Side-chain substitutions in a nanobody designed against an Hpt domain

The target was an Hpt domain-containing protein from a Halieaceae bacterium, and the sequence used may represent just one domain of it. The site was a mostly helical surface where leucine, methionine and phenylalanine side chains lay alongside polar and charged ones.

Target sequence: MPLVRAELLGRLKSMQTTPLPIDFAALTELMGGNHDGVCSLLEMFVSELLADLTASTIAIEANDRTTLQQIAHRLKGTSANLTALMLSATASELEQSCKEADDPQLLASHQKMIEQGTRLREAIAHWLDSASPTNESETDLSS

Starting nanobody: EVQLVESGGGVVQPGGSLRLSCVASRISTYLLIMAWYRQTPGNQRDWLATINFNGKTAYADSVKGRFTVSRDNAKNTVYLQMNSLRPEDTALYYCRDFTYSYWGQGTLVTVSS

Here is the predicted structure of the unmutated complex.
């Protein structure tokens, strides 16, 4: 089974060839080294992120730039503070686009934020699964 | 320009209770995630509790079961109810906002017999 495991590790590494969208080490330091605190914070953030991404899609479909700007402003701040700088940058761009851009540019800016938000949610979900004490798989080699 | 102000600290005997408040002002949007920390001299700030806008909470093991975080979104206020206080809970208590990354100035809690 060593060849199968090495191949799986190689595919996982290739999936992470780009920089992670959040700095988990910096976030752990922010929480004073408290791993459970980091997990809880990330779970809370993912819940709020999903809600805001969904609300942003509703707002742009309704042509509601005021609501979209408020969502973008909130995501810009929260994601930056949690070290998610790529999402923060796209949220900042969207916030500005709500004020100044035509509709095609607004839609493009929104799509960039959705893409970074989705990438961030997936990275957090993966990290939470691998960091869980119950996720350590010591029996997958025996089956 | 966002300002967080903690209040409710004071002197209490072991086994006593205090309720801390953190009022946010000069805000144009909701504070989604708020946390409480405490600090003793010469040490880093210790995370205690976190609450999101919808009221989901999390606690450090050292305070779980004794401390309760809650919020009143209409008042932009977060509370920390501290029960069964111990001398080791003596510290400067801070609230923190993760949307704008502000800290309050702190409120002192002293637990002494």
């Amino acid at each position: 089974m060593p060849l199968v495991r090495a191949e799986l590790l190689g595919r996982l590494k290739s999936m992470q060839t780009t920089p992670l969208p959040i700095d988990f080490a910096a976030l752990t330091e922010l929480m004073g080294g408290n791993h459970d605190g980091v997990c809880s914070l990330l779970e809370m953030f993912v819940s709020e992120l999903l809600a805001d991404l969904t609300a942003s899609t509703i707002a742009i479909e309704a042509n509601d730039r005021t609501t979209l700007q408020q969502i973008a402003h909130r995501l810009k701040g929260t994601s930056a503070n949690l070290t998610a700088l790529m999402l923060s940058a796209t949220a900042s761009e969207l916030e500005q686009s709500c004020k100044e851009a035509d509709d095609p540019q607004l839609l493009a800016s929104h799509q960039k934020m959705i893409e970074q938000g989705t990438r961030l949610r997936e990275a957090i979900a993966h990290w939470l699964d691998s960091a869980s004490p119950t996720n350590e798989s010591e029996t997958d080699l025996s089956s | 320009e966002v300002q967080l102000v903690e209040s409710g600290g004071g002197v209490v005997q072991p086994g006593g209770s205090l309720r801390l408040s953190c009022v946010a002002s000069r805000i144009s949007t909701y504070l989604l995630i708020m946390a409480w920390y405490r600090q003793t001299p010469g040490n880093q700030r210790d995370w205690l509790a976190t609450i999101n806008f919808n009221g989901k909470t999390a606690y450090a093991d050292s305070v779980k079961g004794r401390f309760t975080v809650s919020r009143d979104n209409a008042k932009n206020t977060v509370y920390l109810q501290m029960n069964s206080l111990r001398p080791e809970d003596t510290a400067l208590y801070y609230c923190r906002d993760f949307t704008y990354s502000y800290w309050g100035q702190g409120t002192l809690v002293t637990v002494s017999s």

All structures and binding outcomes here were computed predictions, with no affinity measurements behind them. Residues are numbered sequentially along each chain, not by an antibody scheme. Substituted residues always belong to the binder, and the partners they touched to the target.

At the start, all three binding loops (CDR1, CDR2 and CDR3) reached the site. Binder Ile33 lay against target Leu41, Met44 and Phe45, and binder Phe98 against Leu41 and Leu82. Each variant was made from the best design so far and compared with it.

1. Leucine 32 in CDR1 was changed to tyrosine, and phenylalanine 53 in CDR2 to histidine. Leu32 had rested against target Glu48 and Arg74, while Phe53 grazed Glu48. The calculation favored the pair, and both were kept. Tyr32 additionally reached target Phe45, Leu75 and Thr78 and hydrogen-bonded to Asp52. His53 made a backbone hydrogen bond with Glu48, although binder Asn52 lost its bond to that residue. The ring at position 32 may have covered the surface more fully, but neither substitution was tested alone.

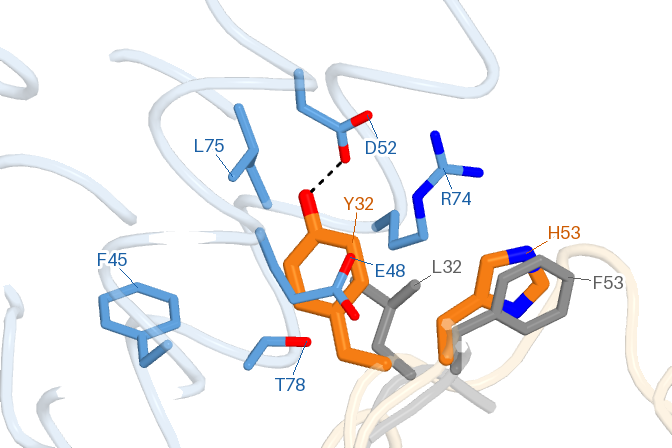
Leucine 32 to tyrosine and phenylalanine 53 to histidine, with old side chains gray, new ones orange, and target Phe45, Glu48, Asp52, Arg74, Leu75 and Thr78 blue. Only one of the repeated predictions is pictured each time, with dashes for its possible hydrogen bonds; the text goes by what most predictions agree on, which may be fewer bonds.

2. In CDR1, tyrosine 30 was changed to arginine and isoleucine 33 to leucine. Tyr30 had touched target Arg74, and Ile33 the hydrophobic patch of Leu41, Met44 and Phe45. The result was a large predicted loss, and the pair was dropped. Arg30 found no lasting partner, Leu33 missed Leu41, and binder Thr99 lost its hydrogen bond to Thr78. Repulsion between the arginines or a poorer fit on the patch could have been responsible.

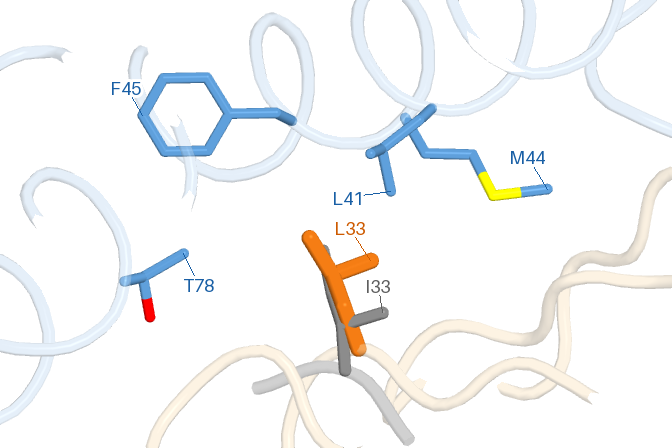
Isoleucine 33 to leucine, beside target Leu41, Met44, Phe45 and Thr78.

3. This variant changed tyrosine 32 to phenylalanine and, in CDR2, lysine 56 to alanine. Tyr32 had bonded to target Asp52, and Lys56 had lain along Met44. The pair was predicted to be harmless but no improvement, and was not kept. Phe32 retained most of the tyrosine's neighbors without the hydrogen bond, Ala56 hardly reached Met44, and binder Arg96 gained a bond to Asn81. The tyrosine hydroxyl seemed dispensable, unless the new bond compensated for it.

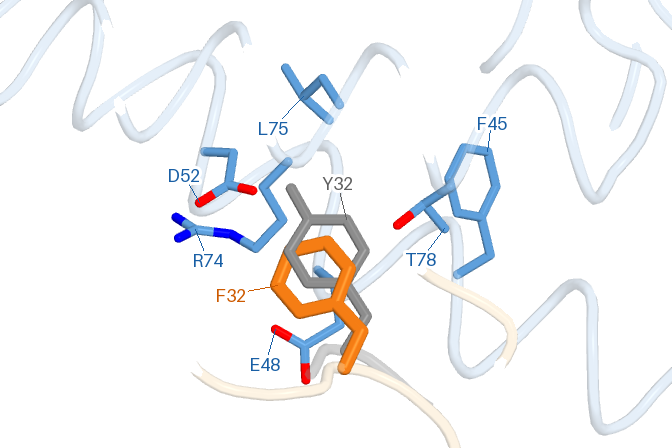
Tyrosine 32 to phenylalanine, among target Phe45, Glu48, Asp52, Arg74, Leu75 and Thr78.

4. Isoleucine 33 was changed to tyrosine, and asparagine 52 in CDR2 to serine. Ile33 had occupied the hydrophobic patch, and Asn52 had touched target Met44 and Glu48. A predicted gain followed, and both were carried forward. The binder shifted, with Tyr33 contacting Leu41, Met44, Thr78 and Leu82, hydrogen-bonding to Glu48 and making a backbone bond with Asn81. Ser52 also bonded to Glu48, and binder Phe98 reached target Leu30 and Met31, while binder Thr29 and Tyr30 left Arg74. Tyrosine plausibly suited this spot by covering nonpolar surface while offering a hydroxyl to the carboxylate, and the smaller serine may have made room.

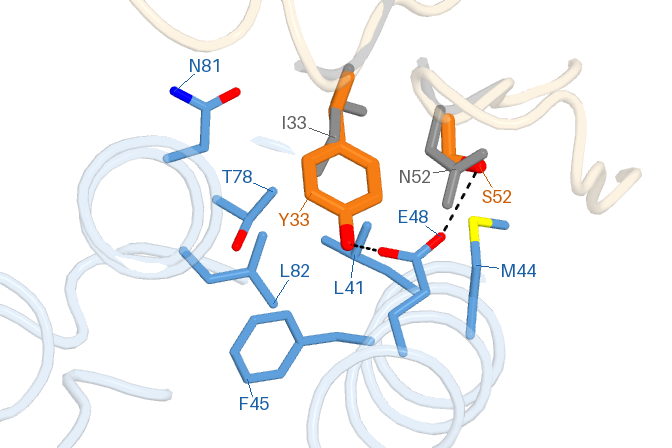
Isoleucine 33 to tyrosine and asparagine 52 to serine, with the old binder laid onto the new pose, near target Leu41, Met44, Glu48, Thr78, Asn81 and Leu82.

5. Lysine 56 to isoleucine and alanine 58 to valine in CDR2 were combined with threonine 99 to phenylalanine and serine 101 to isoleucine in CDR3. Lys56 had touched target Met44 and hydrogen-bonded to Ser47, and Thr99 had bonded to Asn81. Ala58 had skimmed Ser40 and Met44, and Ser101 had skimmed Leu30. The set was disfavored by the calculation and discarded. Ile56 met Met44, Val58 met Ser40, and Phe99 lay on Ala80 and Asn81, while Ile101 had no regular partner. Both hydrogen bonds were gone, and nonpolar contact probably failed to replace them.

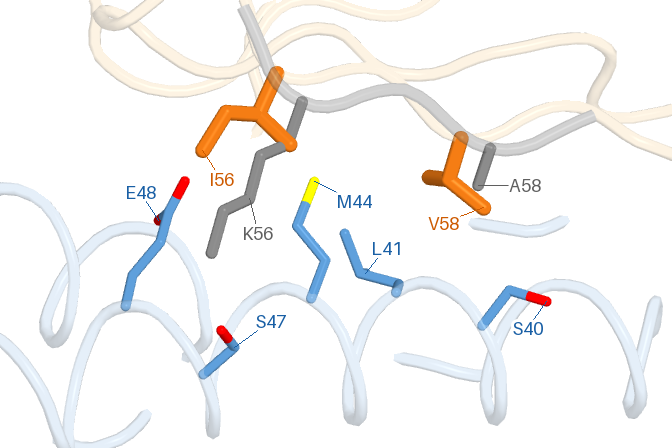
Lysine 56 to isoleucine and alanine 58 to valine, with target Ser40, Leu41, Met44, Ser47 and Glu48.

6. The substitutions were tyrosine 33 to phenylalanine, histidine 53 to asparagine, phenylalanine 98 to tyrosine and threonine 99 to leucine. Tyr33 had bridged the patch and target Glu48, His53 had touched Arg74, Phe98 had covered Leu30, Met31, Leu41 and Asn81, and Thr99 had bonded to Asn81. Predicted to be very harmful, the set was rejected. The binder could not be placed reliably, so its contacts were unknown. Removing hydroxyls at positions 33 and 99, or adding one in the nonpolar surroundings of 98, might have contributed.

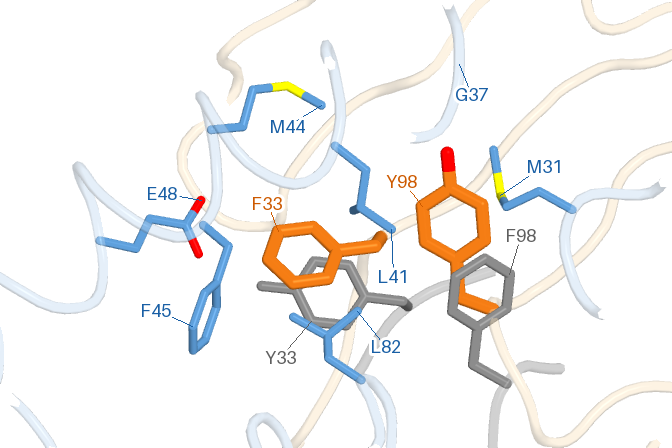
Tyrosine 33 to phenylalanine and phenylalanine 98 to tyrosine, with target Met31, Gly37, Leu41, Met44, Phe45, Glu48 and Leu82.

7. Tyrosine 30 was changed to serine, and asparagine 54 in CDR2 to glycine. Tyr30 by now had no lasting contact, and Asn54 only brushed target Glu48. The calculation disfavored the variant, which was set aside. Ser30 remained free and Gly54 still brushed Glu48, while binder Tyr33 traded packing against Asn81 for Phe45. These contacts did not explain the loss, though glycine may have loosened the loop.

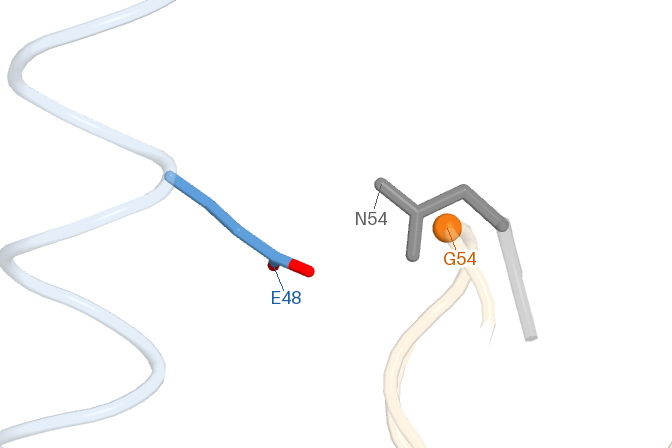
Asparagine 54 to glycine, next to target Glu48.

8. Leucine 31 to aspartate in CDR1 was paired with lysine 56 to arginine. Leu31 had lacked a regular partner, whereas Lys56 had engaged target Met44 and Ser47. This brought a predicted loss, and the pair was not kept. Asp31 grazed His73, Arg74 and Thr78, Arg56 added Glu48 to the lysine's contacts, and binder Tyr32 left Arg74 and Thr78. No clear cause emerged from these changes.

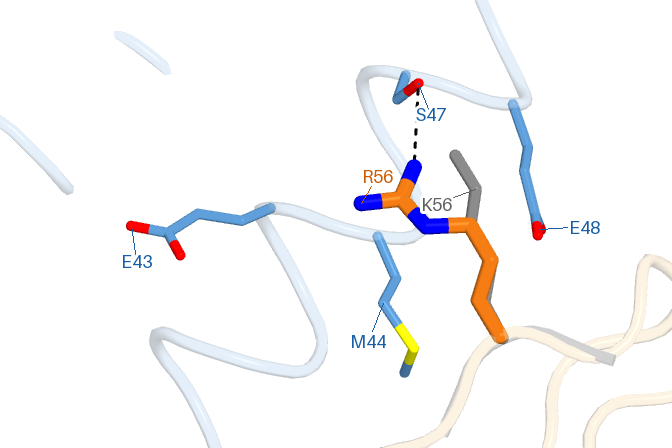
Lysine 56 to arginine, with the old binder laid onto the new pose, near target Glu43, Met44, Ser47 and Glu48.

9. Tyrosine 33 to methionine was paired with lysine 56 to arginine. Tyr33 had covered the patch and bonded to target Glu48 and Asn81, while Lys56 had engaged Met44 and Ser47. The calculation strongly disfavored the pair, and it was dropped. Met33 made only glancing contacts and neither hydrogen bond, and binder Thr99 lost its bond to Asn81. Since Arg56 preserved the lysine's contacts, the missing tyrosine was the likelier cause.

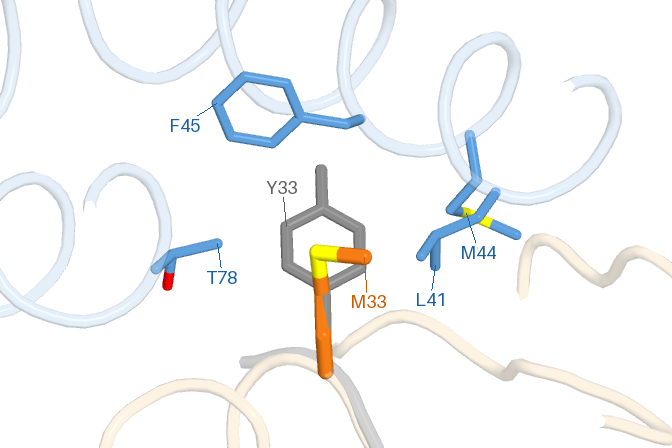
Tyrosine 33 to methionine, with the old binder laid onto the new pose, near target Leu41, Met44, Phe45 and Thr78.

10. This variant changed leucine 31 to aspartate, alanine 58 to valine, threonine 99 to serine and tyrosine 100 to serine. Leu31 and CDR3's Tyr100 had made no lasting contact, Ala58 had skimmed target Ser40 and Met44, and Thr99 had bonded to Asn81. The combination was predicted to be helpful and became the best design so far. Val58 settled against Ser40, Leu41 and Met44, and Ser99 kept the bond to Asn81 while packing against it. Asp31 only grazed the target, and Ser100 stayed free. Binder Tyr33, Thr50 and His53 gained Phe45, Leu41 and Glu48, respectively. Valine may have filled space beside the patch, although its effect was not isolated. Binder Tyr32 again left Arg74 and Thr78, so that change alone was unlikely to explain variant 8.

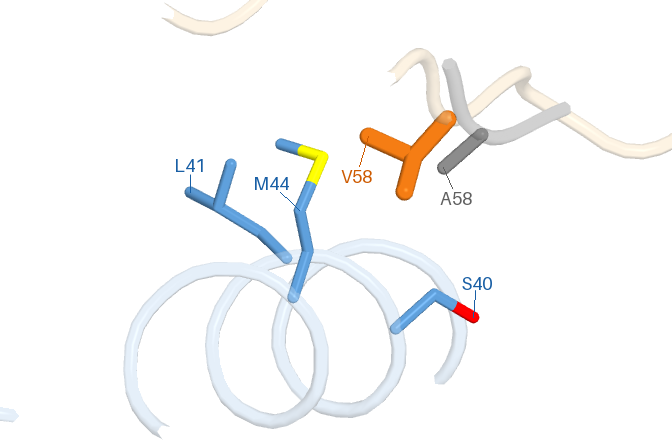
Alanine 58 to valine, with target Ser40, Leu41 and Met44.

11. Tyrosine 30 was changed to serine and serine 101 to glutamate. Neither old residue had consistently touched the target. The prediction was essentially unchanged, and the pair was not adopted. Neither new residue found a partner, and binder His53 lost its contact with Glu48. Both positions appeared tolerant, which hinted that glycine 54 had been the liability in variant 7, albeit in a different background.

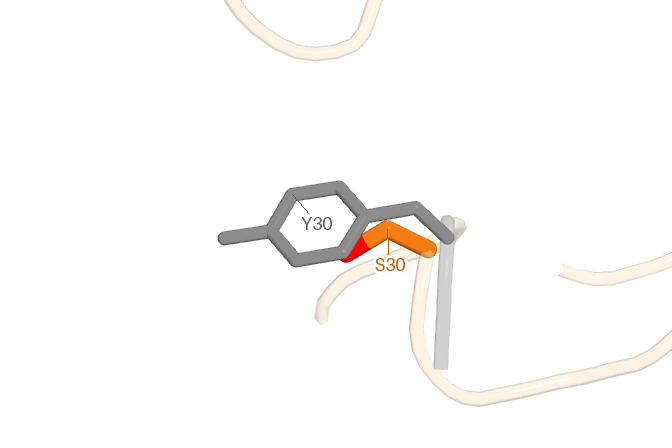
Tyrosine 30 to serine, with no target residue near enough to be drawn.

12. The substitutions were tyrosine 30 to valine, aspartate 31 to glutamate, tyrosine 33 to valine and asparagine 54 to proline. Tyr30 had been free, Asp31 had grazed target His73, Arg74 and Thr78, Tyr33 had bridged the patch and Glu48, and Asn54 had touched Glu48. A predicted loss ruled the set out. In a shifted pose, Val30 stayed free, Glu31 met Thr78, and Pro54 met Met44 and Glu48. Val33 kept Leu41, Leu82 and the backbone bond with Asn81, but lost Met44, Phe45, Thr78 and the bond to Glu48. Its shorter reach probably contributed.

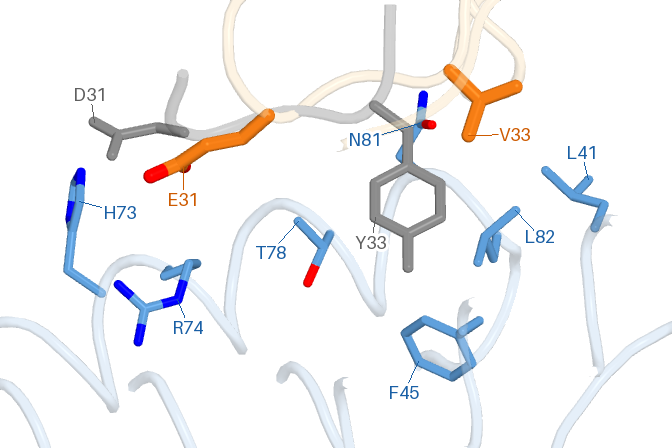
Tyrosine 33 to valine and aspartate 31 to glutamate, with target Leu41, Phe45, His73, Arg74, Thr78, Asn81 and Leu82.

13. Threonine 50 to phenylalanine and serine 52 to arginine in CDR2 joined phenylalanine 98 to isoleucine and serine 99 to tyrosine in CDR3. Thr50 had touched target Leu41, Ser52 and Ser99 had bonded to Glu48 and Asn81, respectively, and Phe98 had covered Leu27, Leu30, Met31, Leu41 and Asn81. The predicted loss was large, and none was kept. No dependable model of the complex emerged. Enlarging three small interface residues may have crowded the site, and isoleucine may have covered less than the ring.

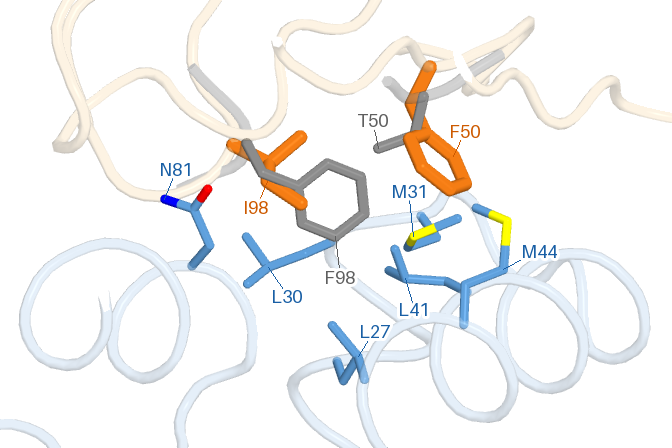
Phenylalanine 98 to isoleucine and threonine 50 to phenylalanine, with target Leu27, Leu30, Met31, Leu41, Met44 and Asn81.

14. Serine 28 in CDR1 was changed to aspartate, and lysine 56 to arginine. Ser28 had lacked a partner, and Lys56 now lay against target Met44 and Glu48. The calculation was indifferent, so the best design so far stood. Asp28 brushed His73, Arg56 added a hydrogen bond to Ser47, and binder His53 lost one to target Asp52. These changes may have offset one another.

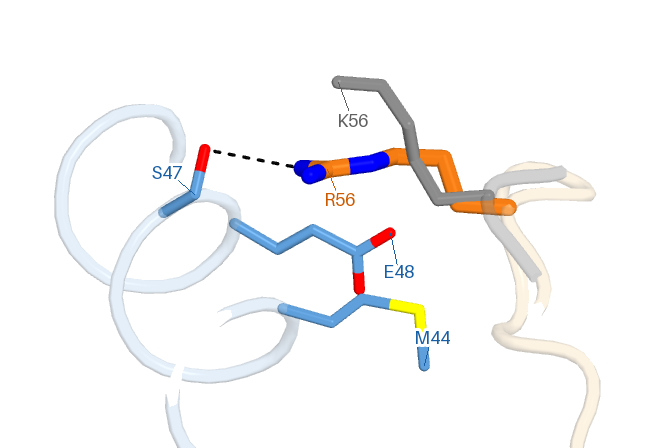
Lysine 56 to arginine, beside target Met44, Ser47 and Glu48.

15. This variant changed tyrosine 32 to serine, valine 58 to tyrosine and, in CDR3, arginine 96 to methionine and aspartate 97 to leucine. Tyr32 had rested on target Gly77, and Val58 on Ser40, Leu41 and Met44. Arg96 had grazed Leu30, and Asp97 had hydrogen-bonded to Asn81. Strongly disfavored by the calculation, the set was discarded. The binder's placement was too uncertain to assign contacts. Tyrosine may have been too large at position 58, and a leucine side chain at 97 could offer no hydrogen bond.

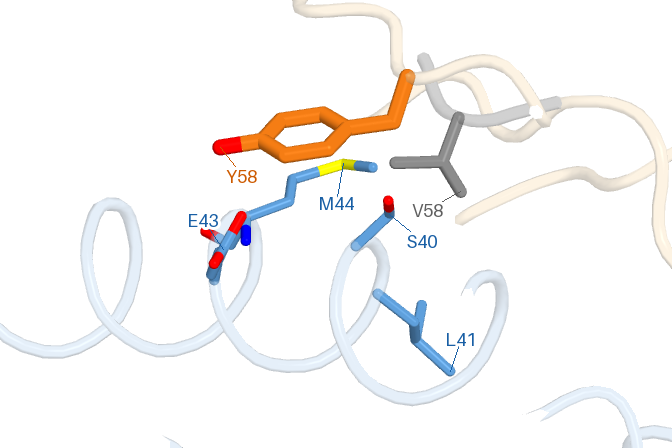
Valine 58 to tyrosine, with target Ser40, Leu41, Glu43 and Met44.

16. Threonine 29 to isoleucine in CDR1 accompanied lysine 56 to arginine. Thr29 had made no lasting contact, and Lys56 had touched target Met44 and Glu48. Neither gain nor loss was predicted, and the pair was not retained. Ile29 stayed free, Arg56 bonded to Ser47, and binder His53 again lost its bond to Asp52. Arginine seemed to offer no net advantage over lysine.

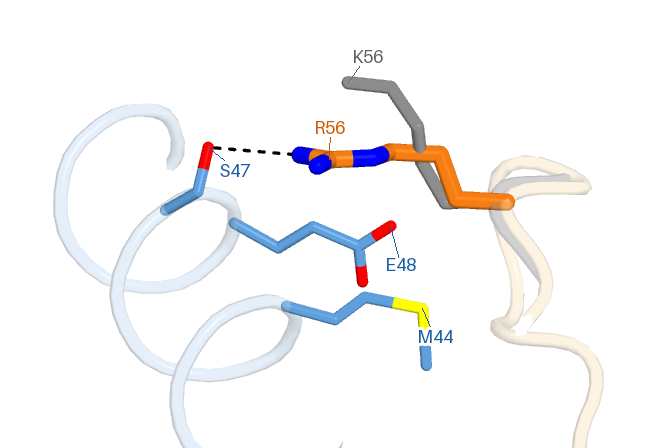
Lysine 56 to arginine, with target Met44, Ser47 and Glu48.

The best design overall was variant 10, which incorporated variants 1 and 4 and represented a large predicted gain over the start, with a confidently modelled interface. Its new residues were Asp31, Tyr32, Tyr33, Ser52, His53, Val58, Ser99 and Ser100.

Final nanobody: EVQLVESGGGVVQPGGSLRLSCVASRISTYDYYMAWYRQTPGNQRDWLATISHNGKTVYADSVKGRFTVSRDNAKNTVYLQMNSLRPEDTALYYCRDFSSSYWGQGTLVTVSS

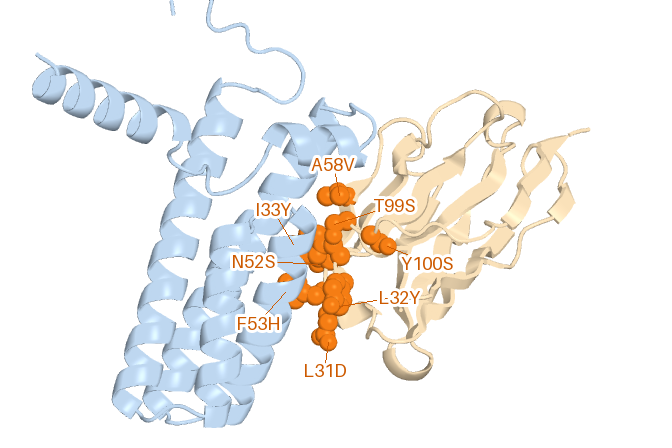
The whole final complex, with the target pale blue, the binder pale orange and the side chains that differ from the start as orange spheres.

Because substitutions always came in groups, the preferences of single positions remained inferences. The predictions favored two aromatic anchors on the binder: Tyr33, covering target Leu41, Met44, Phe45, Thr78 and Leu82 while bonding to Glu48, and Phe98, covering Leu27, Leu30, Met31 and Leu41. Around them they favored compact side chains, with Thr50 and Val58 against the hydrophobic patch, Ser52 bonding to Glu48, and Asp97 and Ser99 bonding to Asn81. A ring at position 32, His53 bonding to target Asp52, and lysine or arginine at 56 also suited the modelled site, while framework Tyr37 and Trp47 engaged target Leu30 and Met31.

Binder positions 28 to 30 and 101 tolerated the substitutions tried in variants 11, 14 and 16, without predicted benefit. The predictions disfavored combinations that replaced either anchor, put bulky side chains at 50, 52, 58 or 99, placed glycine or proline at 54, or exchanged the polar partners of target Glu48 and Asn81 for nonpolar ones.